# Tuning a minibinder against UPF0237 protein DIY07_08390

The target is the UPF0237 protein DIY07_08390, and the sequence used here may be a single domain of it.

Target sequence: MKAIITVVGKDSKGIVAGVSGKIAELGLNIDDISQTVLDDYFTMMTVVSSEDKKDFTVLRQELDVFGEKRGIKINIQSTAIFDAMHNL

The site is the face of a set of strands, together with an adjoining helical stretch near the target's C-terminus. A three-helix minibinder of 68 residues lies across it.

Starting binder: SPRARRILRRIRRYSRRLRRFFARNGIDDPDEREGLLQVLADFIIAEASGTASPRLRRLFRRLQRAIQ

Computed backbone of the complex, before any changes:
Amino acid sequence: MKAIITVVGKDSKGIVAGVSGKIAELGLNIDDISQTVLDDYFTMMTVVSSEDKKDFTVLRQELDVFGEKRGIKINIQSTAIFDAMHNL
Amino acid sequence: SPRARRILRRIRRYSRRLRRFFARNGIDDPDEREGLLQVLADFIIAEASGTASPRLRRLFRRLQRAIQ
């Protein structure tokens, strides 16, 4: 399985390390990271993968809880929809 | 800032296209819709800032092509 995790928040210190640790805890590999600062906001896009099948509802809920505790917005989106767009 | 306003206008324009794509293709799951809109916005920011990876550019080119 492959997905994109996006992060938006104001405090960039420790966010990359914290989110990366959570990704590892969820059993996901980090394949790619891109991060950007625009004005006062930090954004991060992370491509993740796993050989295992993962329940996106569980992953999304786990990331939502983690993000709420840290004051950041975290989203996960399967890359399978990009494959469907290609076939359309 | 003027740069941020230009980026936001581009985000709004592409977001409208993506929403039409959702309607045309019956993509109704709110979590999937919000996730794709977030990916679109973050990619536009990364592209404008020069920080988008080659892998992310390839994925987003598929999205851009589909929603035009």

At the outset, the binder's second helix crosses target strand residues T6, T36, L38 and M45. The following loop runs beside target S34, and the third helix reaches target F82 and M85.

All structures here, and all judgments of whether a swap strengthens, weakens or preserves binding, are computed rather than measured. Each variant is made from, and compared with, the best design so far, called the parent sequence.

1. Summary for I45V: a neutral change in predicted binding. This position in the binder's second helix rests against target T36 and L38 with either side chain. Valine is one carbon smaller than isoleucine but still branched and nonpolar, which appears sufficient. The parent sequence keeps I45.

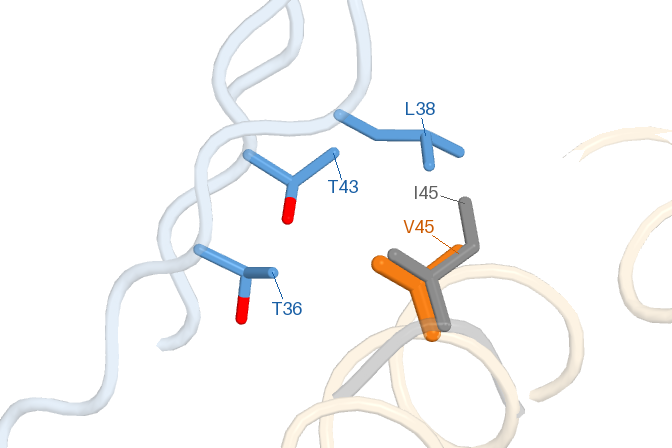
Binder swap I45V beside target T36, L38 and T43, with the old side chain gray, the new one orange and target residues blue. Here and below, any dashes link polar atoms that lie close in one sampled model; the text follows the consensus of the predictions, so the two can differ.

2. Once E32D/L36M/Q38R is made, binding is expected to fall far below that of the parent sequence. Beforehand, L36 in the binder's second helix lies against target Q77 and I81, while binder E32 and Q38 only graze the surface. The variant cannot be placed on the target with confidence, so there are no reliable new contacts to explain the loss, and no single swap can be blamed. All three are dropped.

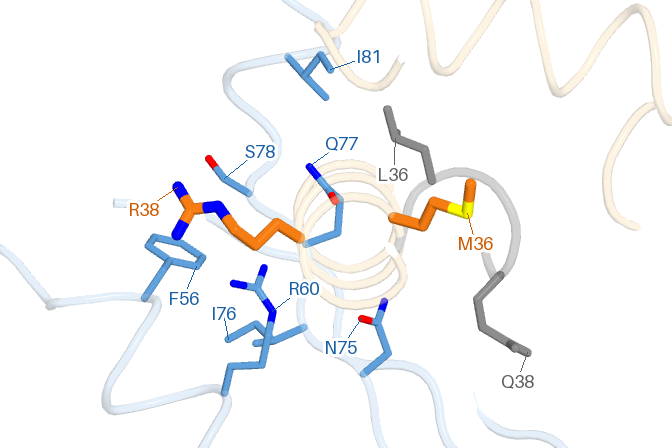
Binder swaps L36M/Q38R, laid onto the earlier design's pose, near target R60, N75, Q77 and I81.

3. When A46N is introduced into the parent sequence, predicted binding holds steady. The alanine, in the second helix, hardly reaches target T36, whereas asparagine meets target S34 and M45. Target T36 gains a hydrogen bond from binder S49 but loses its bond to binder T51 and its packing with binder I45. The gains and losses may cancel, and A46 stays.

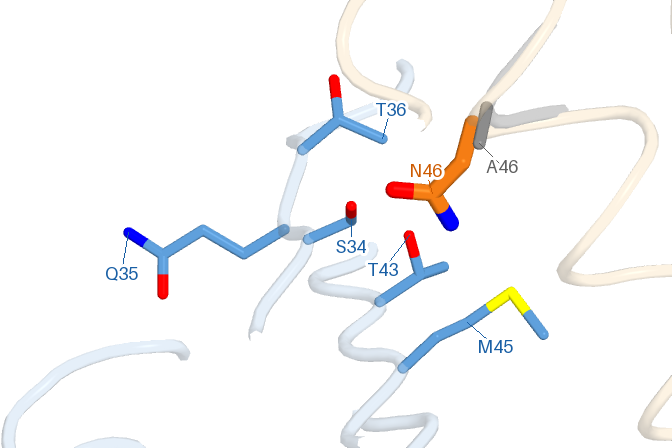
Binder swap A46N with target S34, T36 and M45.

4. For R3I, the call is no predicted difference. The arginine in the binder's first helix just brushes target L38, and isoleucine makes no lasting contact. The position seems too peripheral for this change of charge to matter, and the swap is not kept.

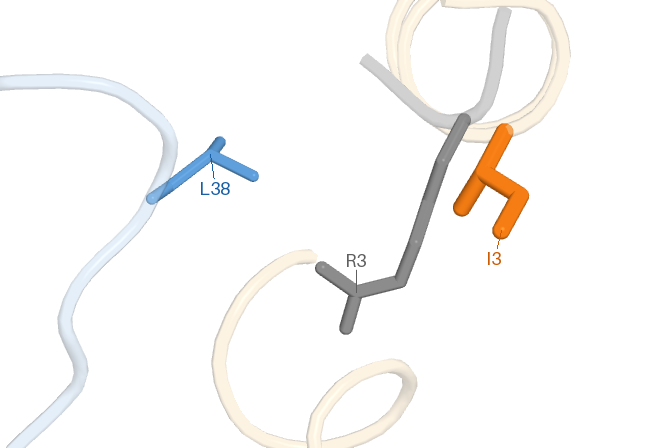
Binder swap R3I near target L38.

5. Summary for A52L: a predicted improvement. In the loop between the binder's second and third helices, alanine lightly touches target S34, and leucine extends that light touch to target M45. A larger nonpolar group may shield the methionine from water, although such faint contacts do not fully explain the gain. L52 joins the parent sequence.

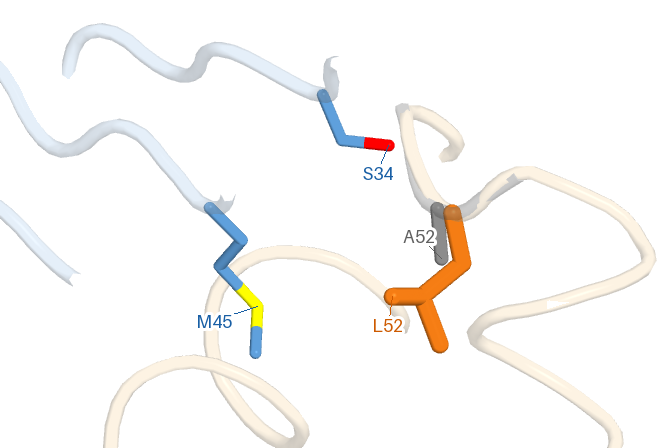
Binder swap A52L beside target S34 and M45.

6. With F43W in place, binding is expected to decrease relative to the parent sequence. Phenylalanine in the second helix sits against target M45 and F82, and tryptophan keeps these partners while adding target I4. The contacts alone do not account for the decline, but the larger ring may fit awkwardly between the target's strands and helix. F43 stays.

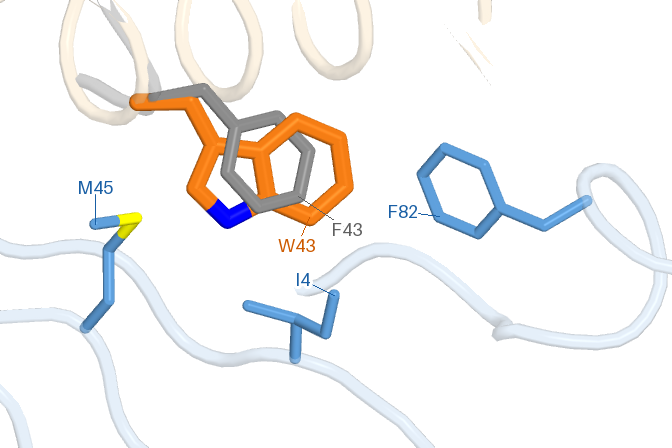
Binder swap F43W among target I4, M45 and F82.

7. When D42V is introduced, predicted binding improves. Aspartate in the second helix lies on target T6 and M45, and valine also reaches target T43. Burying a charge without an opposite charge is costly, so a nonpolar group probably suits this patch better.

Elsewhere, binder S1 gains a hydrogen bond to target D39, binder Q38 bonds to the backbone of target T6, and binder N25 meets target L88. Some contacts with target S34, R60 and F82 lapse. V42 is carried forward.

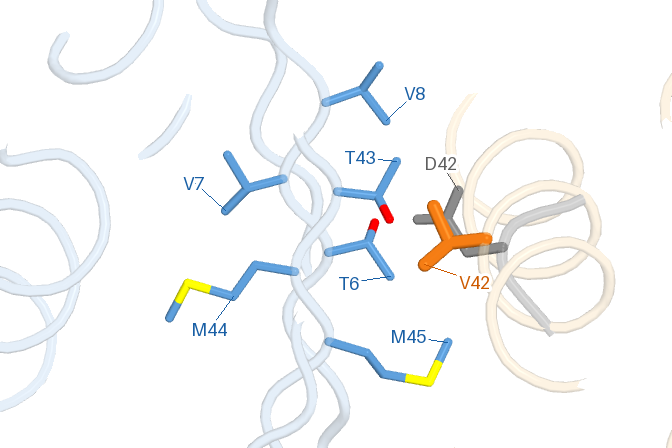
Binder swap D42V with target T6, V8, T43 and M45.

8. The call on I45T is no difference in modelled binding. Threonine covers target T36 and L38, as isoleucine and valine do. All three branch at the first side-chain carbon, suggesting that this shape is enough and that a hydroxyl is tolerated. The parent sequence retains I45.

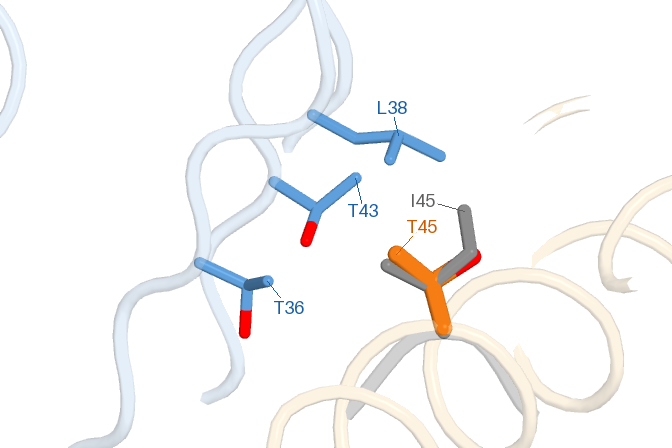
Binder swap I45T next to target T36, L38 and T43.

9. Summary for S53T/L59M: an improvement in computed binding. In the binder's loop, threonine preserves serine's hydrogen bond to target D32 and adds packing against it. In the third helix, leucine contacts target I4, while the longer, more flexible methionine also reaches target T79 and F82.

Binder R55 gains a hydrogen bond to the backbone of target D31, though binder F21 and N25 leave target L88 and binder S49 leaves target T36. Either swap could supply the benefit, and both are kept.

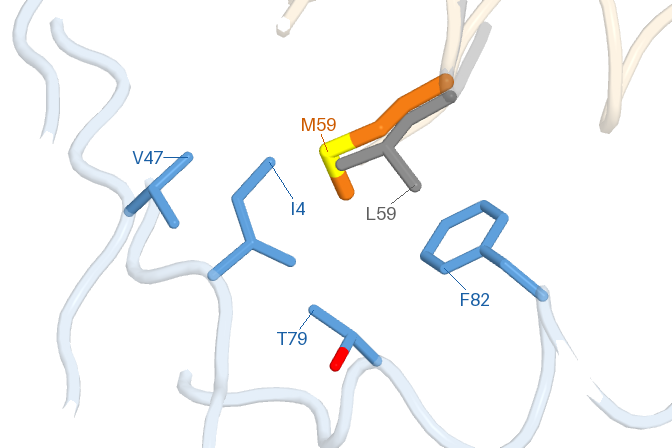
Binder swap L59M among target I4, V47, T79 and F82.

10. Once Q38Y is made, binding is expected to weaken. Glutamine in the second helix hydrogen-bonds to the backbones of target T6 and K73 and to the T6 side chain. Tyrosine lies across target T6, V8, K73 and N75 but keeps only the bond to K73, and the salt bridge from binder E34 to target K73 also disappears. Broader packing apparently cannot replace an amide that both donates and accepts hydrogen bonds. Q38 stays.

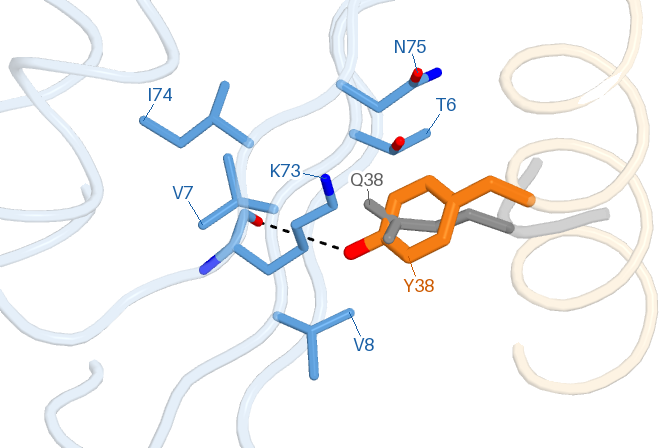
Binder swap Q38Y with target T6, V8, K73 and N75.

11. When A66L enters the parent sequence, predicted binding is essentially unchanged. Near the end of the third helix, alanine already touches target M85. Leucine adds target I81, but binder L63 loses its own contact with M85, so the packing may simply be redistributed. The swap is set aside.

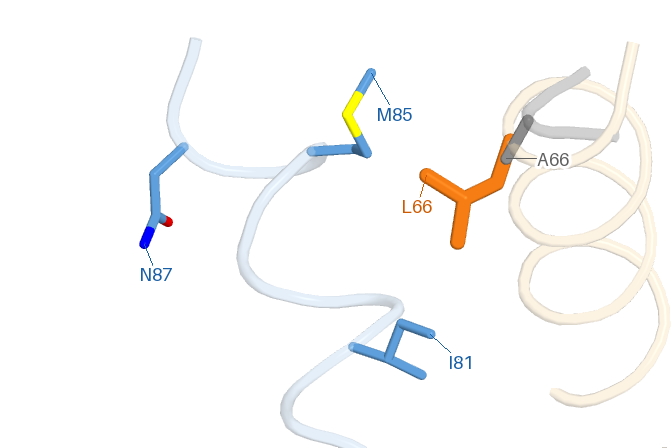
Binder swap A66L near target I81, M85 and N87.

12. For Q38T/V39N/R65Y, the call is far worse predicted binding. In the second helix, the short threonine loses glutamine's hydrogen bonds and scarcely reaches target T6, V8 and K73. Asparagine replaces valine's packing on target T6 with a hydrogen bond, while binder position 65, in the third helix, has no stable contact either way. Losing Q38 is a plausible cause, in line with variant 10, but its effect is not isolated here. None of the swaps is kept.

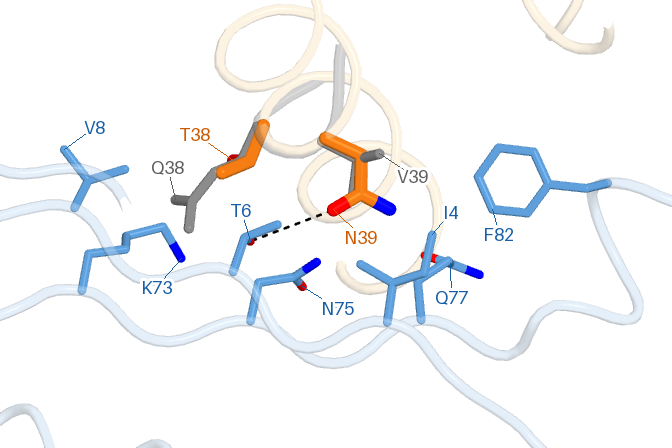
Binder swaps Q38T/V39N with target I4, T6, V8, K73 and N75.

13. Summary for L56W: a predicted setback. Leucine in the third helix rests on target M45 and V47, and tryptophan spreads further, to target I4 and T46. Some packing is gained elsewhere, but hydrogen bonds from binder G35 to target N75 and from binder T53 to target D32 are lost, and binder F43 leaves target I4. The bulky ring may push the binder out of its seat. L56 stays.

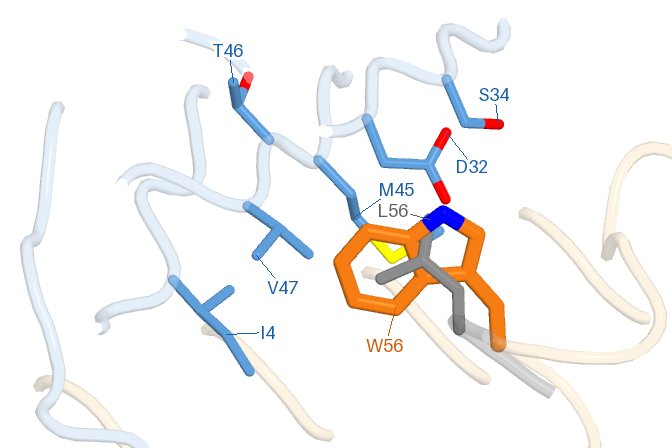
Binder swap L56W among target I4, M45, T46 and V47.

14. With R62I in place, binding is expected to increase over the parent sequence. Arginine in the third helix makes only glancing contact with target D83 at this stage, whereas isoleucine settles against target M85 and H86. A compact nonpolar group seems more useful here than a poorly engaged charge. Nearby, target I4 trades binder F43 for binder V39, and binder L63 leaves target F82. I62 is carried forward.

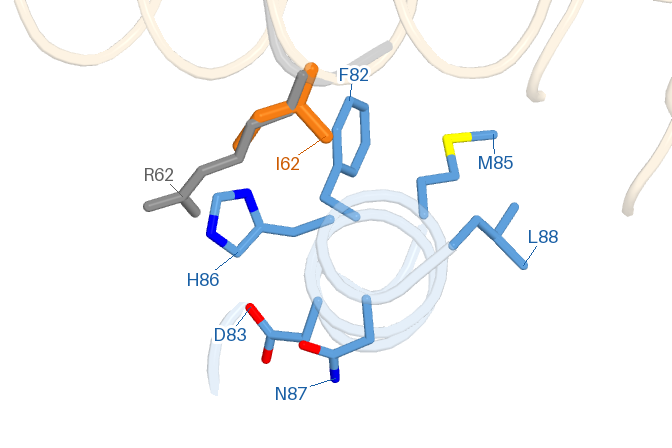
Binder swap R62I beside target D83, M85 and H86.

15. When T51F is introduced, predicted binding declines. This loop position keeps its backbone hydrogen bond to target S34, but phenylalanine has no hydroxyl to sustain threonine's side-chain bonds to target S34 and T36. Binder I45 also loses contact with target T36. These target hydroxyls probably need a polar partner, and T51 remains.

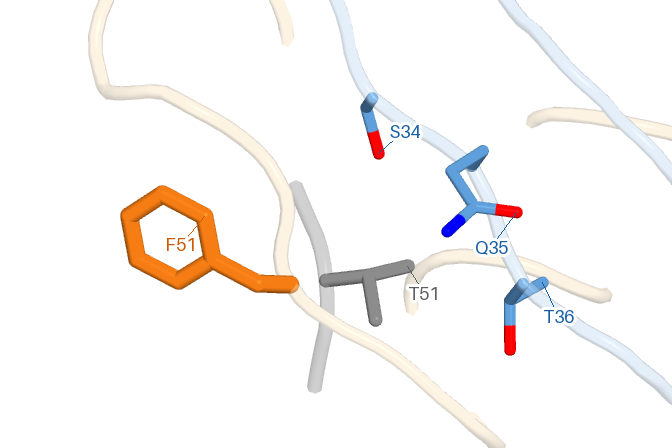
Binder swap T51F alongside target S34, Q35 and T36.

16. The call on I27L/A46L is no predicted difference. Binder position 27, in the loop after the first helix, loses a faint touch on target I81. Leucine at binder position 46 covers target S34, Q35 and T36, but among other shifts, binder V39 leaves target I4 and T6. As with A46N, filling this space seems to exchange some contacts for others. Neither swap is adopted.

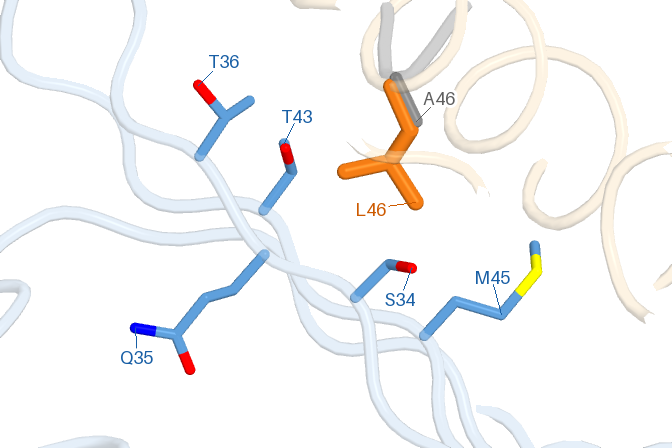
Binder swap A46L with target S34, Q35 and T36.

17. Summary for T51N: a neutral change in modelled binding. Asparagine retains the backbone bond to target S34 and a hydrogen bond to target T36, and it bonds to the backbone of target Q35 in place of the side-chain bond to S34. Together with T51F, this suggests that the position needs hydrogen-bonding ability more than threonine itself. The parent sequence is unchanged.

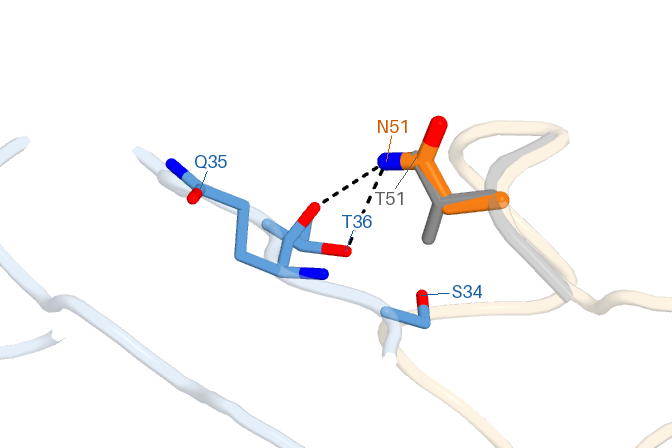
Binder swap T51N alongside target S34, Q35 and T36.

18. Once R55V is made, binding is expected to stay level with the parent sequence. Arginine in the third helix forms a salt bridge with target D32, bonds to the backbone of target D31 and leans on target V47. Valine only skims target D32 and V47, so the contacts would suggest a loss. Perhaps the arginine's interactions yield little net benefit because water competes for them. R55 stays.

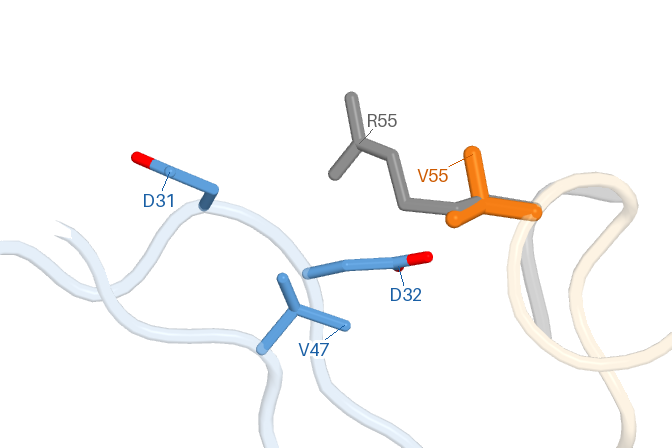
Binder swap R55V near target D31, D32 and V47.

19. When N25H/S49M/L63M is introduced, predicted binding improves. In the first helix, histidine reaches target L88, where asparagine has no persistent contact. In the second, methionine takes over serine's contact with target T36. In the third, methionine keeps leucine's contact with target M85 and adds target F82. Fuller coverage of nonpolar surface may explain the gain, but the contributions cannot be separated. All three swaps are kept.

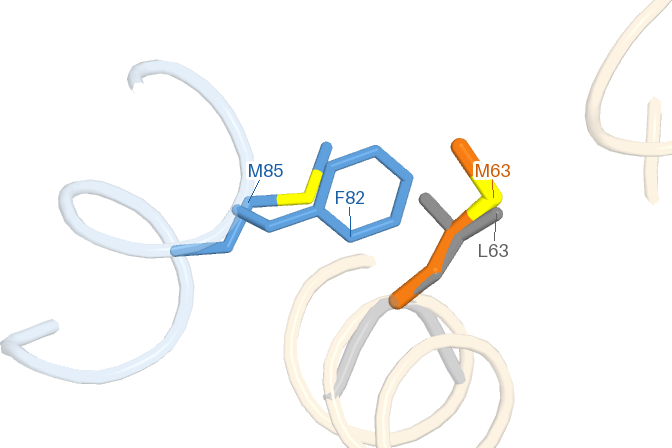
Binder swap L63M against target F82 and M85.

Variant 19 is the best design overall. It carries N25H/D42V/S49M/A52L/S53T/L59M/R62I/L63M and is predicted to bind far better than the starting binder, with a confidently modelled interface.

Final binder: SPRARRILRRIRRYSRRLRRFFARHGIDDPDEREGLLQVLAVFIIAEAMGTLTPRLRRMFRIMQRAIQ

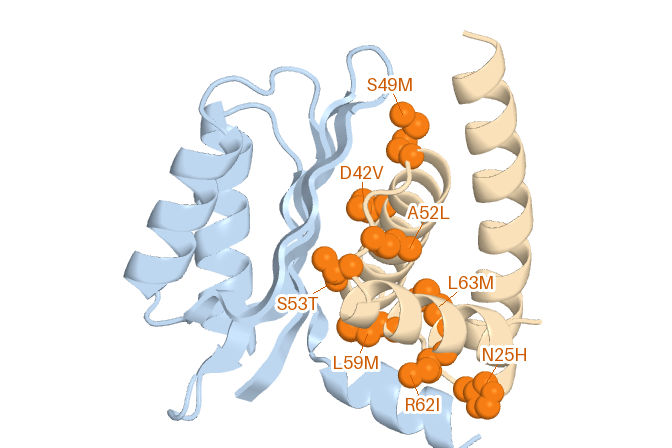
The whole final complex, with the target pale blue, the binder pale orange and side chains that differ from the start as orange spheres.

The predictions favor a binder that covers the target's strand face with moderately sized nonpolar side chains. Binder V42, F43 and L56 surround target M45, and valine is preferred to aspartate at position 42. Toward the target's C-terminus, binder F21, H25, M59, I62 and M63 cover target F82, M85, H86 and L88. Of the swaps kept there, only R62I has a benefit shown on its own. Leucine is also favored over alanine at binder loop position 52.

Around this core, the predictions favor well-placed hydrogen bonds. Binder Q38 engages target T6 and K73, the backbone of binder G35 meets target N75, and binder T53 pairs with target D32. Binder position 51 suits a small polar residue, threonine or asparagine, beside target S34 and T36. Binder positions 3, 45, 46, 55 and 66 tolerate the swaps tried without a clear gain.

The changes to avoid, on these predictions, are tryptophan at binder position 43 or 56 and swaps that strip hydrogen bonds from position 38 or 51. This target appears to reward added nonpolar contact when the side chain fits the available space and those polar anchors stay in place.